User: What is the target, and where does the binder sit?

Model: It is a CinA family protein from an unclassified Flavobacterium, possibly just one domain of it. The site combines an exposed strand with neighbouring helices and loops. All structures and binding effects here come from computer models, not measurements.

User: The target sequence is MPSEFVTKCSKVLAAKEWNIAFAESATAGRMSAEFSMTKESGKILRGGIACYEVFVKEQILNVPHAMIEKYTPESAEVTKKLAEQMTKLFNAKVTVAVTGLTTEVKPLKNL

The starting minibinder, 63 residues long, is MDDEFDEEPEDEGGNRPFAVNMAGTNEKAYRRFLRRILRRLQRLAAEDDDDDEDELLDEELDA

Co-folded model of the target and the binder:
């Protein structure tokens, strides 16, 4: 089931006749999948790229290697660049790039 | 001057790339992130009401 926020976003996009595309690192495609579950998806979801690994950010989305070295792959600077590249690649009215930290090793108490 | 702007250039004011960094991947961070996106979309939609010149229904549109 999509989040209520996703549903509301899709309605806003549909009312404006805007489309949206995603560059997803830590969410790995979750946002694209949730938006695909909305009733408006065929009108508003342009697509997305799961850019989980740095290779994808550099080689597919053309984020400069030097930028990733300087700022890190989850930095605001790299995330902004990902969104800009999505605009070029998808020609979408709205593009969202999302990164996040997944490094903490939460205890797997039951594992 | 020849199409030096191959047509998508005024994105300094046209297209809206959102770059949002999510602190953590837990559900609270994700929901907060989605709410930020919603708020930004709502703001953009409110600001972008200048292209309804065609017989707009007459009861729209602008604040």
């Amino acid at each position: 089931m999509p989040s209520e926020f996703v549903t509301k976003c899709s309605k806003v996009l549909a009312a404006k006749e805007w489309n949206i595309a995603f560059a997803e690192s830590a969410t790995a495609g979750r946002m694209s999948a949730e938006f695909s579950m909305t009733k408006e998806s065929g009108k508003i979801l342009r697509g997305g790229i799961a850019c989980y690994e740095v290779f994808v950010k550099e080689q597919i989305l053309n984020v400069p290697h030097a930028m990733i070295e300087k700022y890190t792959p989850e930095s605001a600077e790299v995330t902004k660049k990902l969104a800009e590249q999505m605009t070029k690649l998808f020609n979408a009215k709205v593009t969202v790039a999302v990164t996040g930290l997944t490094t903490e090793v939460k205890p797997l108490k039951n594992l | 001057m020849d199409d030096e702007f191959d047509e998508e250039p005024e994105d300094e004011g046209g297209n809206r790339p959102f770059a949002v960094n999510m602190a953590g991947t837990n559900e609270k961070a994700y929901r907060r992130f989605l709410r930020r996106i919603l708020r930004r979309l709502q703001r953009l939609a409110a600001e972008d009401d200048d292209d309804d010149e065609d017989e707009l229904l007459d009861e729209e549109l602008d604040a």

How do they meet?

Model: Binder residues 16 to 22 form a strand that pairs with the target backbone from K93 to T99. A binder helix lays hydrophobic side chains against target residues including F5, C9, W18 and M31. Each mutant is compared with the parent, the best design so far.

User: What does P to I at position 17 do?

Model: It ranks about the same, so the parent stays. Proline rests against target A83, and isoleucine also reaches E84, with no evident benefit.

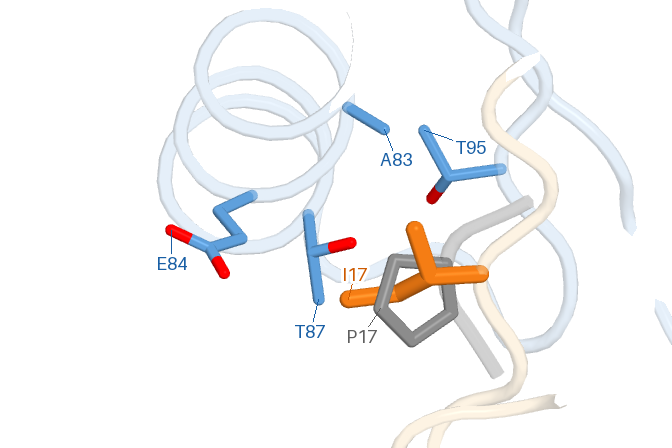
P to I at position 17 near target A83, E84 and T87, with the old side chain gray, the new one orange and target residues blue. Throughout, dashed lines are the polar contacts of just the one model drawn; the text goes by what most predictions agree on, which may be fewer bonds.

User: And F to L at position 18 with V to L at position 20?

Model: The pair is predicted to strengthen binding, and this mutant becomes the parent. L18 lies against target V94 and V96, as phenylalanine did. Position 20 keeps its backbone hydrogen bond to target A97 and adds one to T99, although binder N21 loses its bond there. The strands may pair more snugly, but this mutant cannot separate the two changes.

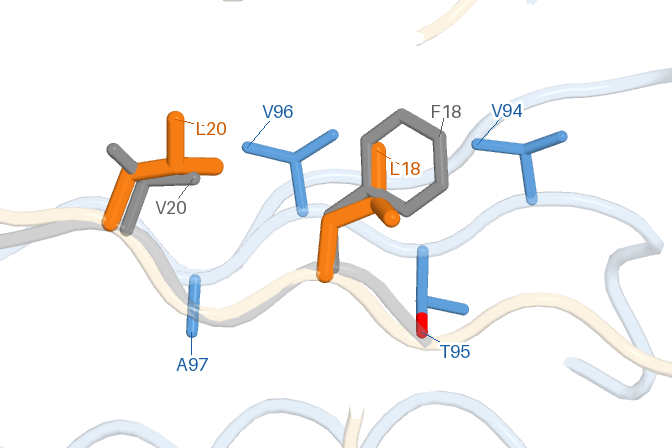
F to L at position 18 and V to L at position 20, beside target V94 to A97.

User: How about A to V at position 19?

Model: The ranking is essentially unchanged, and the change is not kept. Both side chains sit against target T79 and K80. Binder N21 regains hydrogen bonding to T99 while P9 and P17 lose their packing, perhaps an even trade.

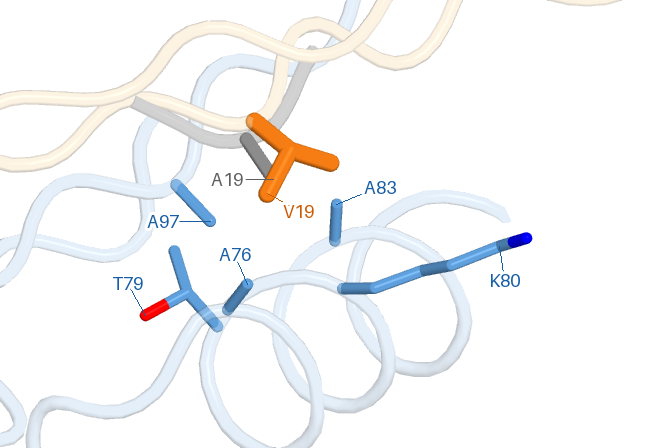
A to V at position 19, near target T79, K80 and A83.

User: What about E to P at position 27?

Model: This mutant ranks better and is the new parent. Glutamate formed a salt bridge with target R30, whereas proline has no lasting contact. Elsewhere, binder R31 gains a salt bridge with target E4, and binder L38 packs against target F5. Proline often suits the beginning of a helix, so it may help seat this one.

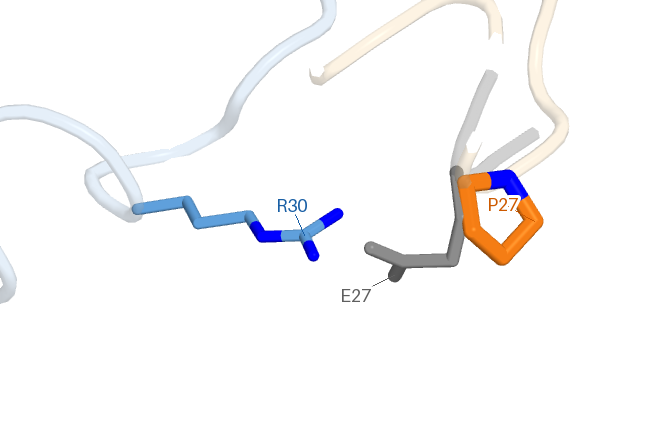
E to P at position 27, near target R30.

User: R to I at position 16?

Model: It is predicted to weaken binding, so R16 stays. Isoleucine keeps the backbone bonds to target K93 and T95 and adds packing on W18, K93 and V94. However, binder F5 loses target S75, and binder P9 loses K80 and E84. Those distant losses may outweigh the local gain.

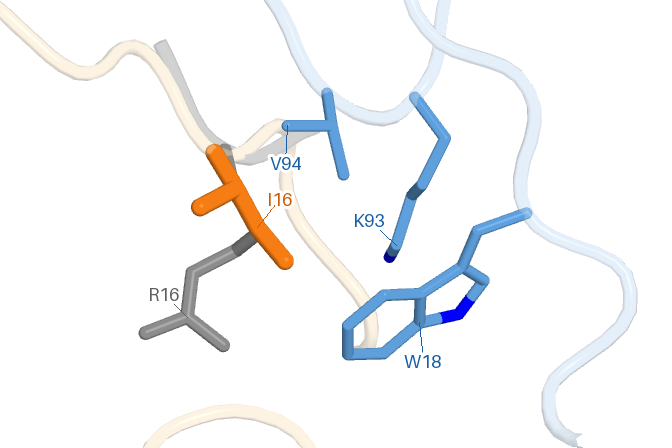
R to I at position 16, beside target W18, K93 and V94.

User: What happens with L to E at position 18?

Model: It ranks far worse and is dropped. Leucine covered target V94 and V96 while its backbone bonded to T95 and A97. Glutamate holds none of these contacts, and the binder adopts a different pose. Burying a charge against valines is probably too costly.

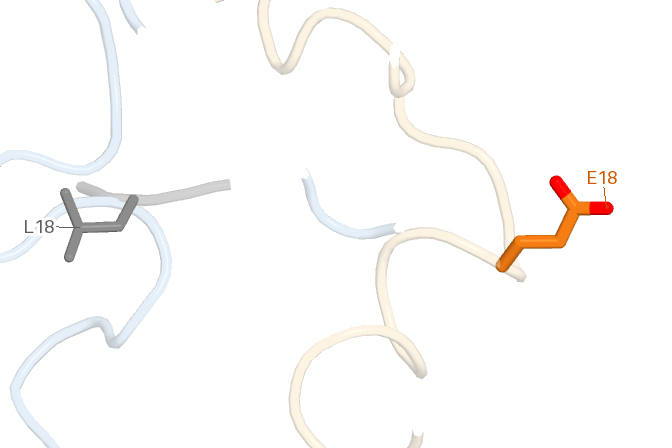
L to E at position 18, with the old binder overlaid on the new pose and no target residue near enough to draw.

User: G to T at position 24, together with A to R at position 45?

Model: The mutant is predicted to bind much worse and is set aside. Position 24 only grazes the target either way. R45 adds target V12 to alanine's contact with K16, but brings a positive charge near that lysine. Binder L20 also loses its backbone bond to T99. Either change could be responsible.

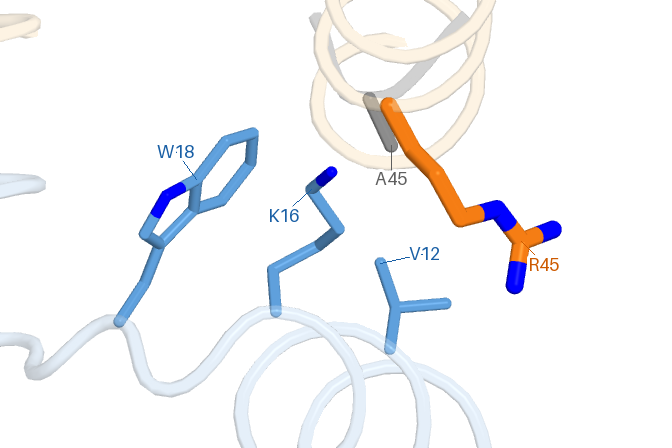
A to R at position 45, near target V12, K16 and W18.

User: What does A to V at position 19 do now that the parent carries P27?

Model: Here it ranks far worse, so alanine stays. Valine reaches target A83 as well as T79 and K80, but binder F5 and E7 lose packing on that same target helix. The extra bulk may displace them. Since the change was neutral earlier, its effect seems to depend on the rest of the binder.

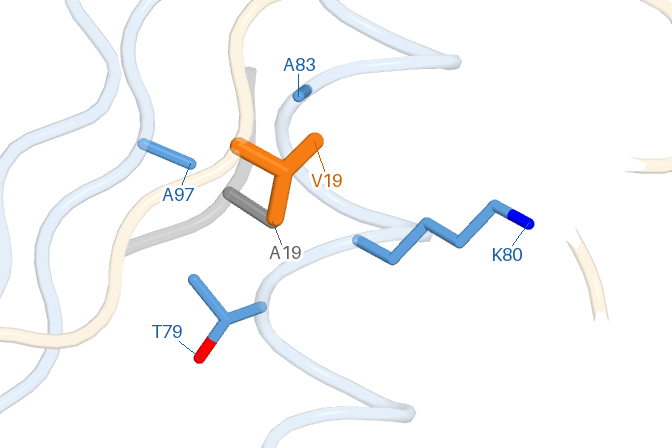
A to V at position 19, beside target T79, K80, A83 and A97.

User: And P to H at position 17?

Model: That is predicted to be harmful, and proline remains. Histidine keeps target A83, reaches E84 and hydrogen-bonds to T87. Meanwhile binder E7 loses its salt bridge with K80, and binder F5 leaves T79. The ring may intrude on this neighbouring segment more than isoleucine did.

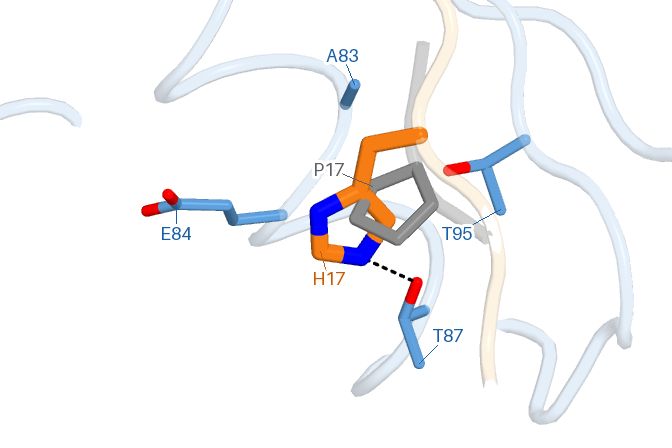
P to H at position 17, near target A83, E84 and T87.

User: How about Q to V at position 42 plus D to Y at position 49?

Model: Together they rank far worse, and neither is kept. Position 42 merely brushes target V12 before and after. Tyrosine gives up aspartate's salt bridge with target K16 and finds no stable replacement. Valine also favors helices less than glutamine, so either change might contribute.

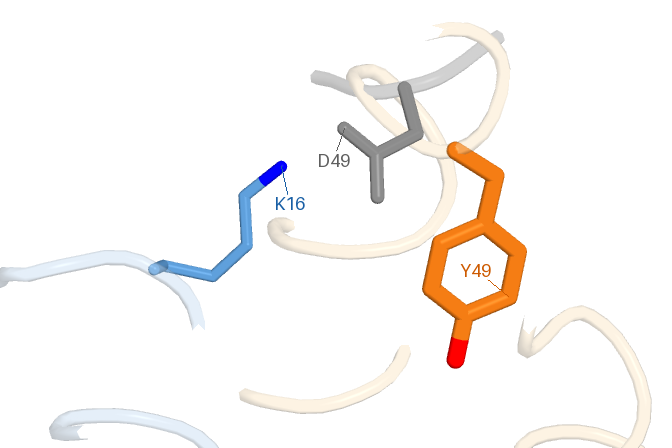
D to Y at position 49, near target K16.

User: D to T at position 11?

Model: It is predicted to be helpful, making this mutant the parent. Aspartate scarcely reached target T87, and threonine has no persistent contact. Nearby, binder N15 swaps packing on target K93 for a hydrogen bond to the A92 backbone. The loop may settle differently, though the contacts give no firm explanation.

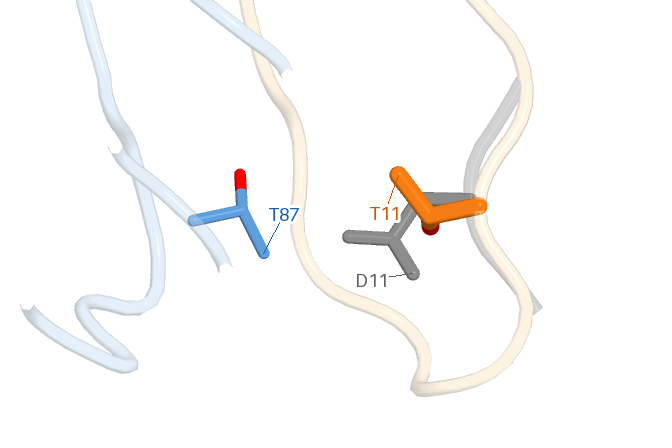
D to T at position 11, near target T87.

User: What about P to H at position 17 with L to S at position 38?

Model: This combination ranks far worse, leaving the parent in place. Histidine again reaches target E84 and T87. Leucine lay against target F5, K8 and C9, while the small, polar serine retains only F5. That lost packing plausibly adds to the cost, but histidine alone already ranked worse.

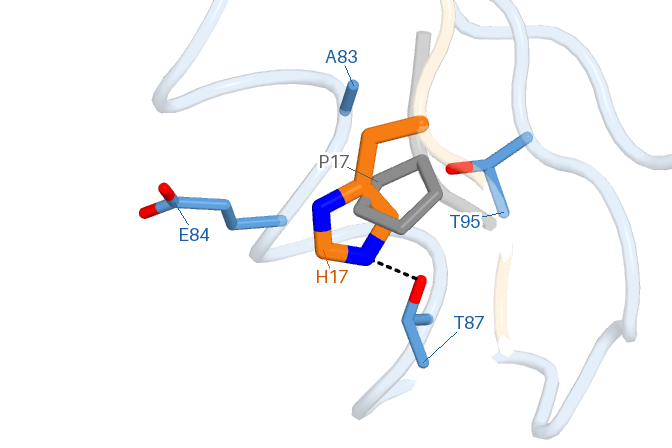
P to H at position 17, beside target A83, E84, T87 and T95.

User: L to G at position 20?

Model: Binding is predicted to weaken, so leucine stays. The backbone bonds to target A97 and T99 survive, but binder F5 loses its packing on S75, A76 and T79. Flexible glycine may leave the strand and its surroundings less well supported.

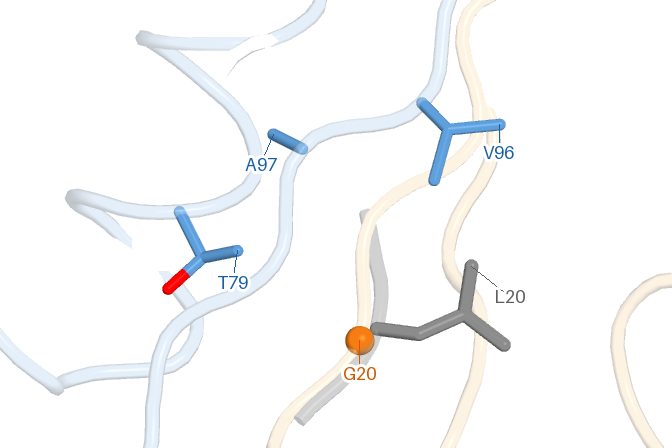
L to G at position 20, near target T79, V96 and A97.

User: And D to K at position 52?

Model: It is predicted to be harmless but no help, and is not adopted. Aspartate had no regular target contact. Lysine puts a like charge near target K16, apparently tolerated at this edge of the interface.

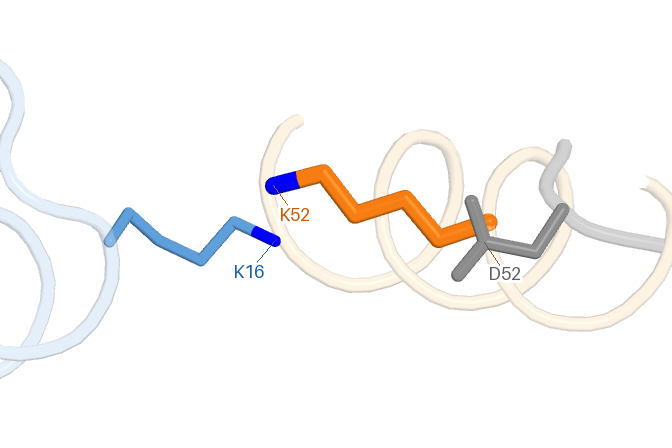
D to K at position 52, near target K16.

User: What about A to S at position 19 and N to R at position 21?

Model: The mutant ranks far worse and is discarded. Serine keeps alanine's contacts with target T79 and K80. Asparagine hardly touched T99, while arginine bonds to the E74 backbone and lies on S75, A76 and T79. Binder F5 loses S75 and T79, suggesting competition for that surface, though serine's share is unknown.

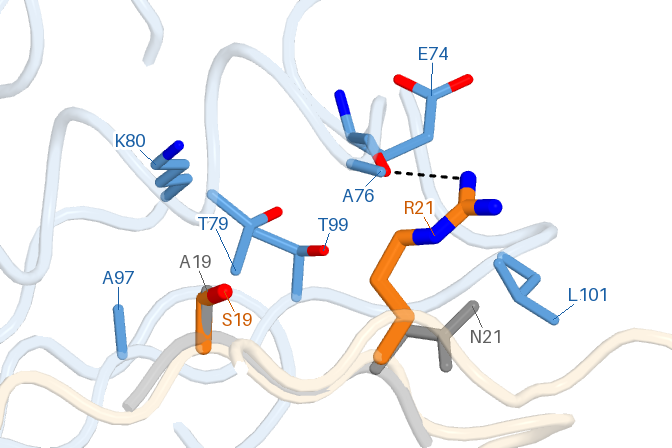
A to S at position 19 and N to R at position 21, near target E74, A76, T79 and K80.

User: What does L to V at position 20 do?

Model: Restoring valine ranks worse, so L20 is retained. The backbone bonds to target A97 and T99 persist, and binder A45 loses contact with W18. The contacts explain little, but leucine outranks both smaller residues here, suggesting that its size matters and that it contributed to the earlier paired gain.

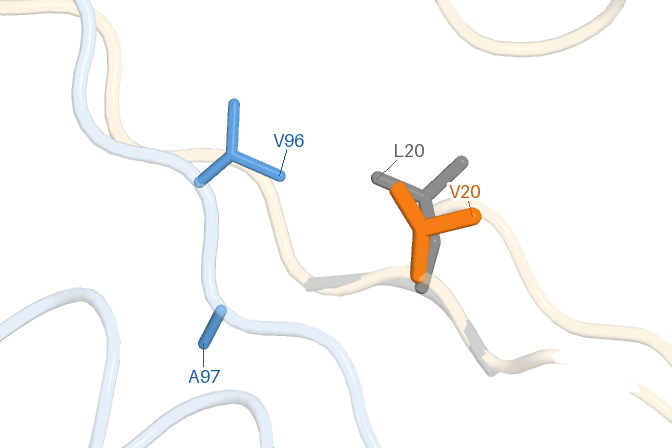
L to V at position 20, beside target V96 and A97.

User: D to N at position 49?

Model: The ranking holds level, and the parent stays. The salt bridge with target K16 becomes a hydrogen bond, so a neutral polar partner seems sufficient.

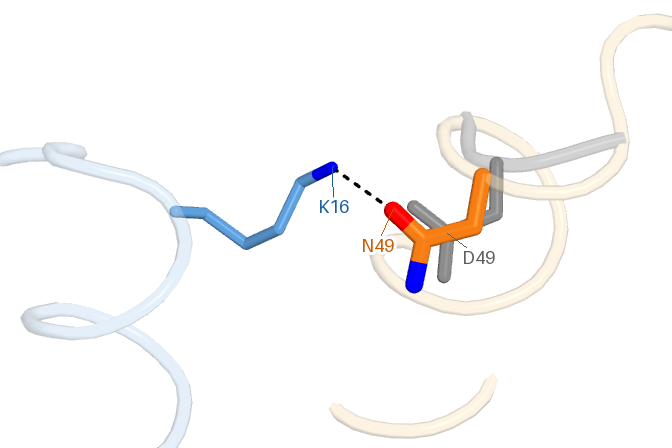
D to N at position 49, near target K16.

User: How about M to L at position 22?

Model: It is predicted to bind worse and is not carried forward. Both residues make backbone bonds to target T99 and L101, but only methionine packs against T27. Its longer, unbranched side chain probably reaches where leucine cannot.

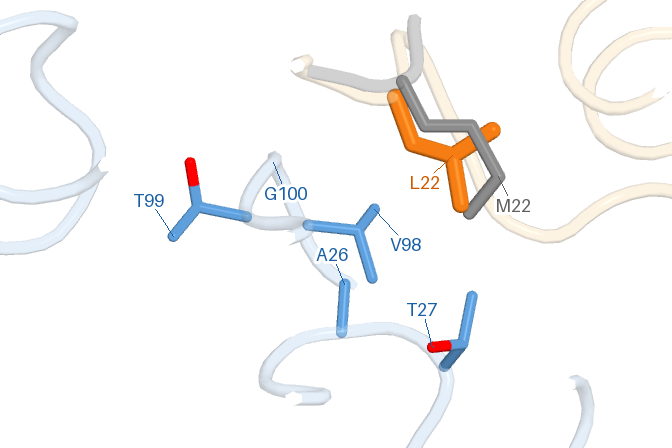
M to L at position 22, near target A26, T27 and T99.

User: And Y to Q at position 30?

Model: This ranks worse, so tyrosine stays. It packs across target T27, R30, M31 and E34 and hydrogen-bonds to E34. Glutamine bonds to target R30 but packs only on M31, so the broad aromatic ring seems to cover this patch better.

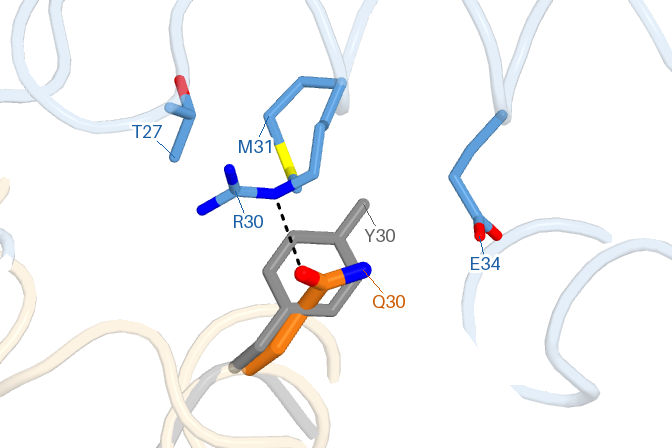
Y to Q at position 30, beside target T27, R30, M31 and E34.

User: Which design is best overall?

Model: The one carrying D to T at position 11, F to L at position 18, V to L at position 20 and E to P at position 27. It ranks far better than the start, with a confidently predicted interface.

Its sequence is MDDEFDEEPETEGGNRPLALNMAGTNPKAYRRFLRRILRRLQRLAAEDDDDDEDELLDEELDA

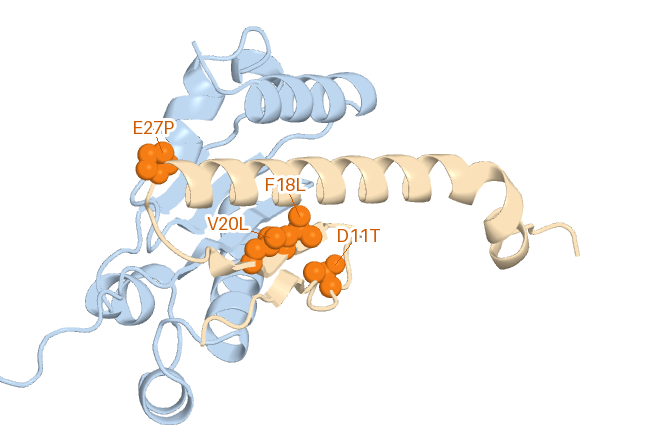
The final complex, with the target pale blue, the binder pale orange and side chains that differ from the start as orange spheres.

User: So what does this target want from a binder?

Model: The predictions favor a strand paired with target K93 to L101, with a hydrophobic residue at binder position 18, small alanine at 19, leucine at 20 and methionine at 22. On the helix, they favor proline at 27 and tyrosine at 30. Binder F33, L34, L38, L41 and L44 supply hydrophobic packing, though most are untested. Acidic or polar partners suit target K16, and threonine is preferred to aspartate at binder position 11.

They disfavor charge at binder position 18 and smaller side chains at 20 or 30. Also avoid changes at 16, 17, 19 or 21 that gain local contacts while pulling binder F5, E7 or P9 off the target helix around K80.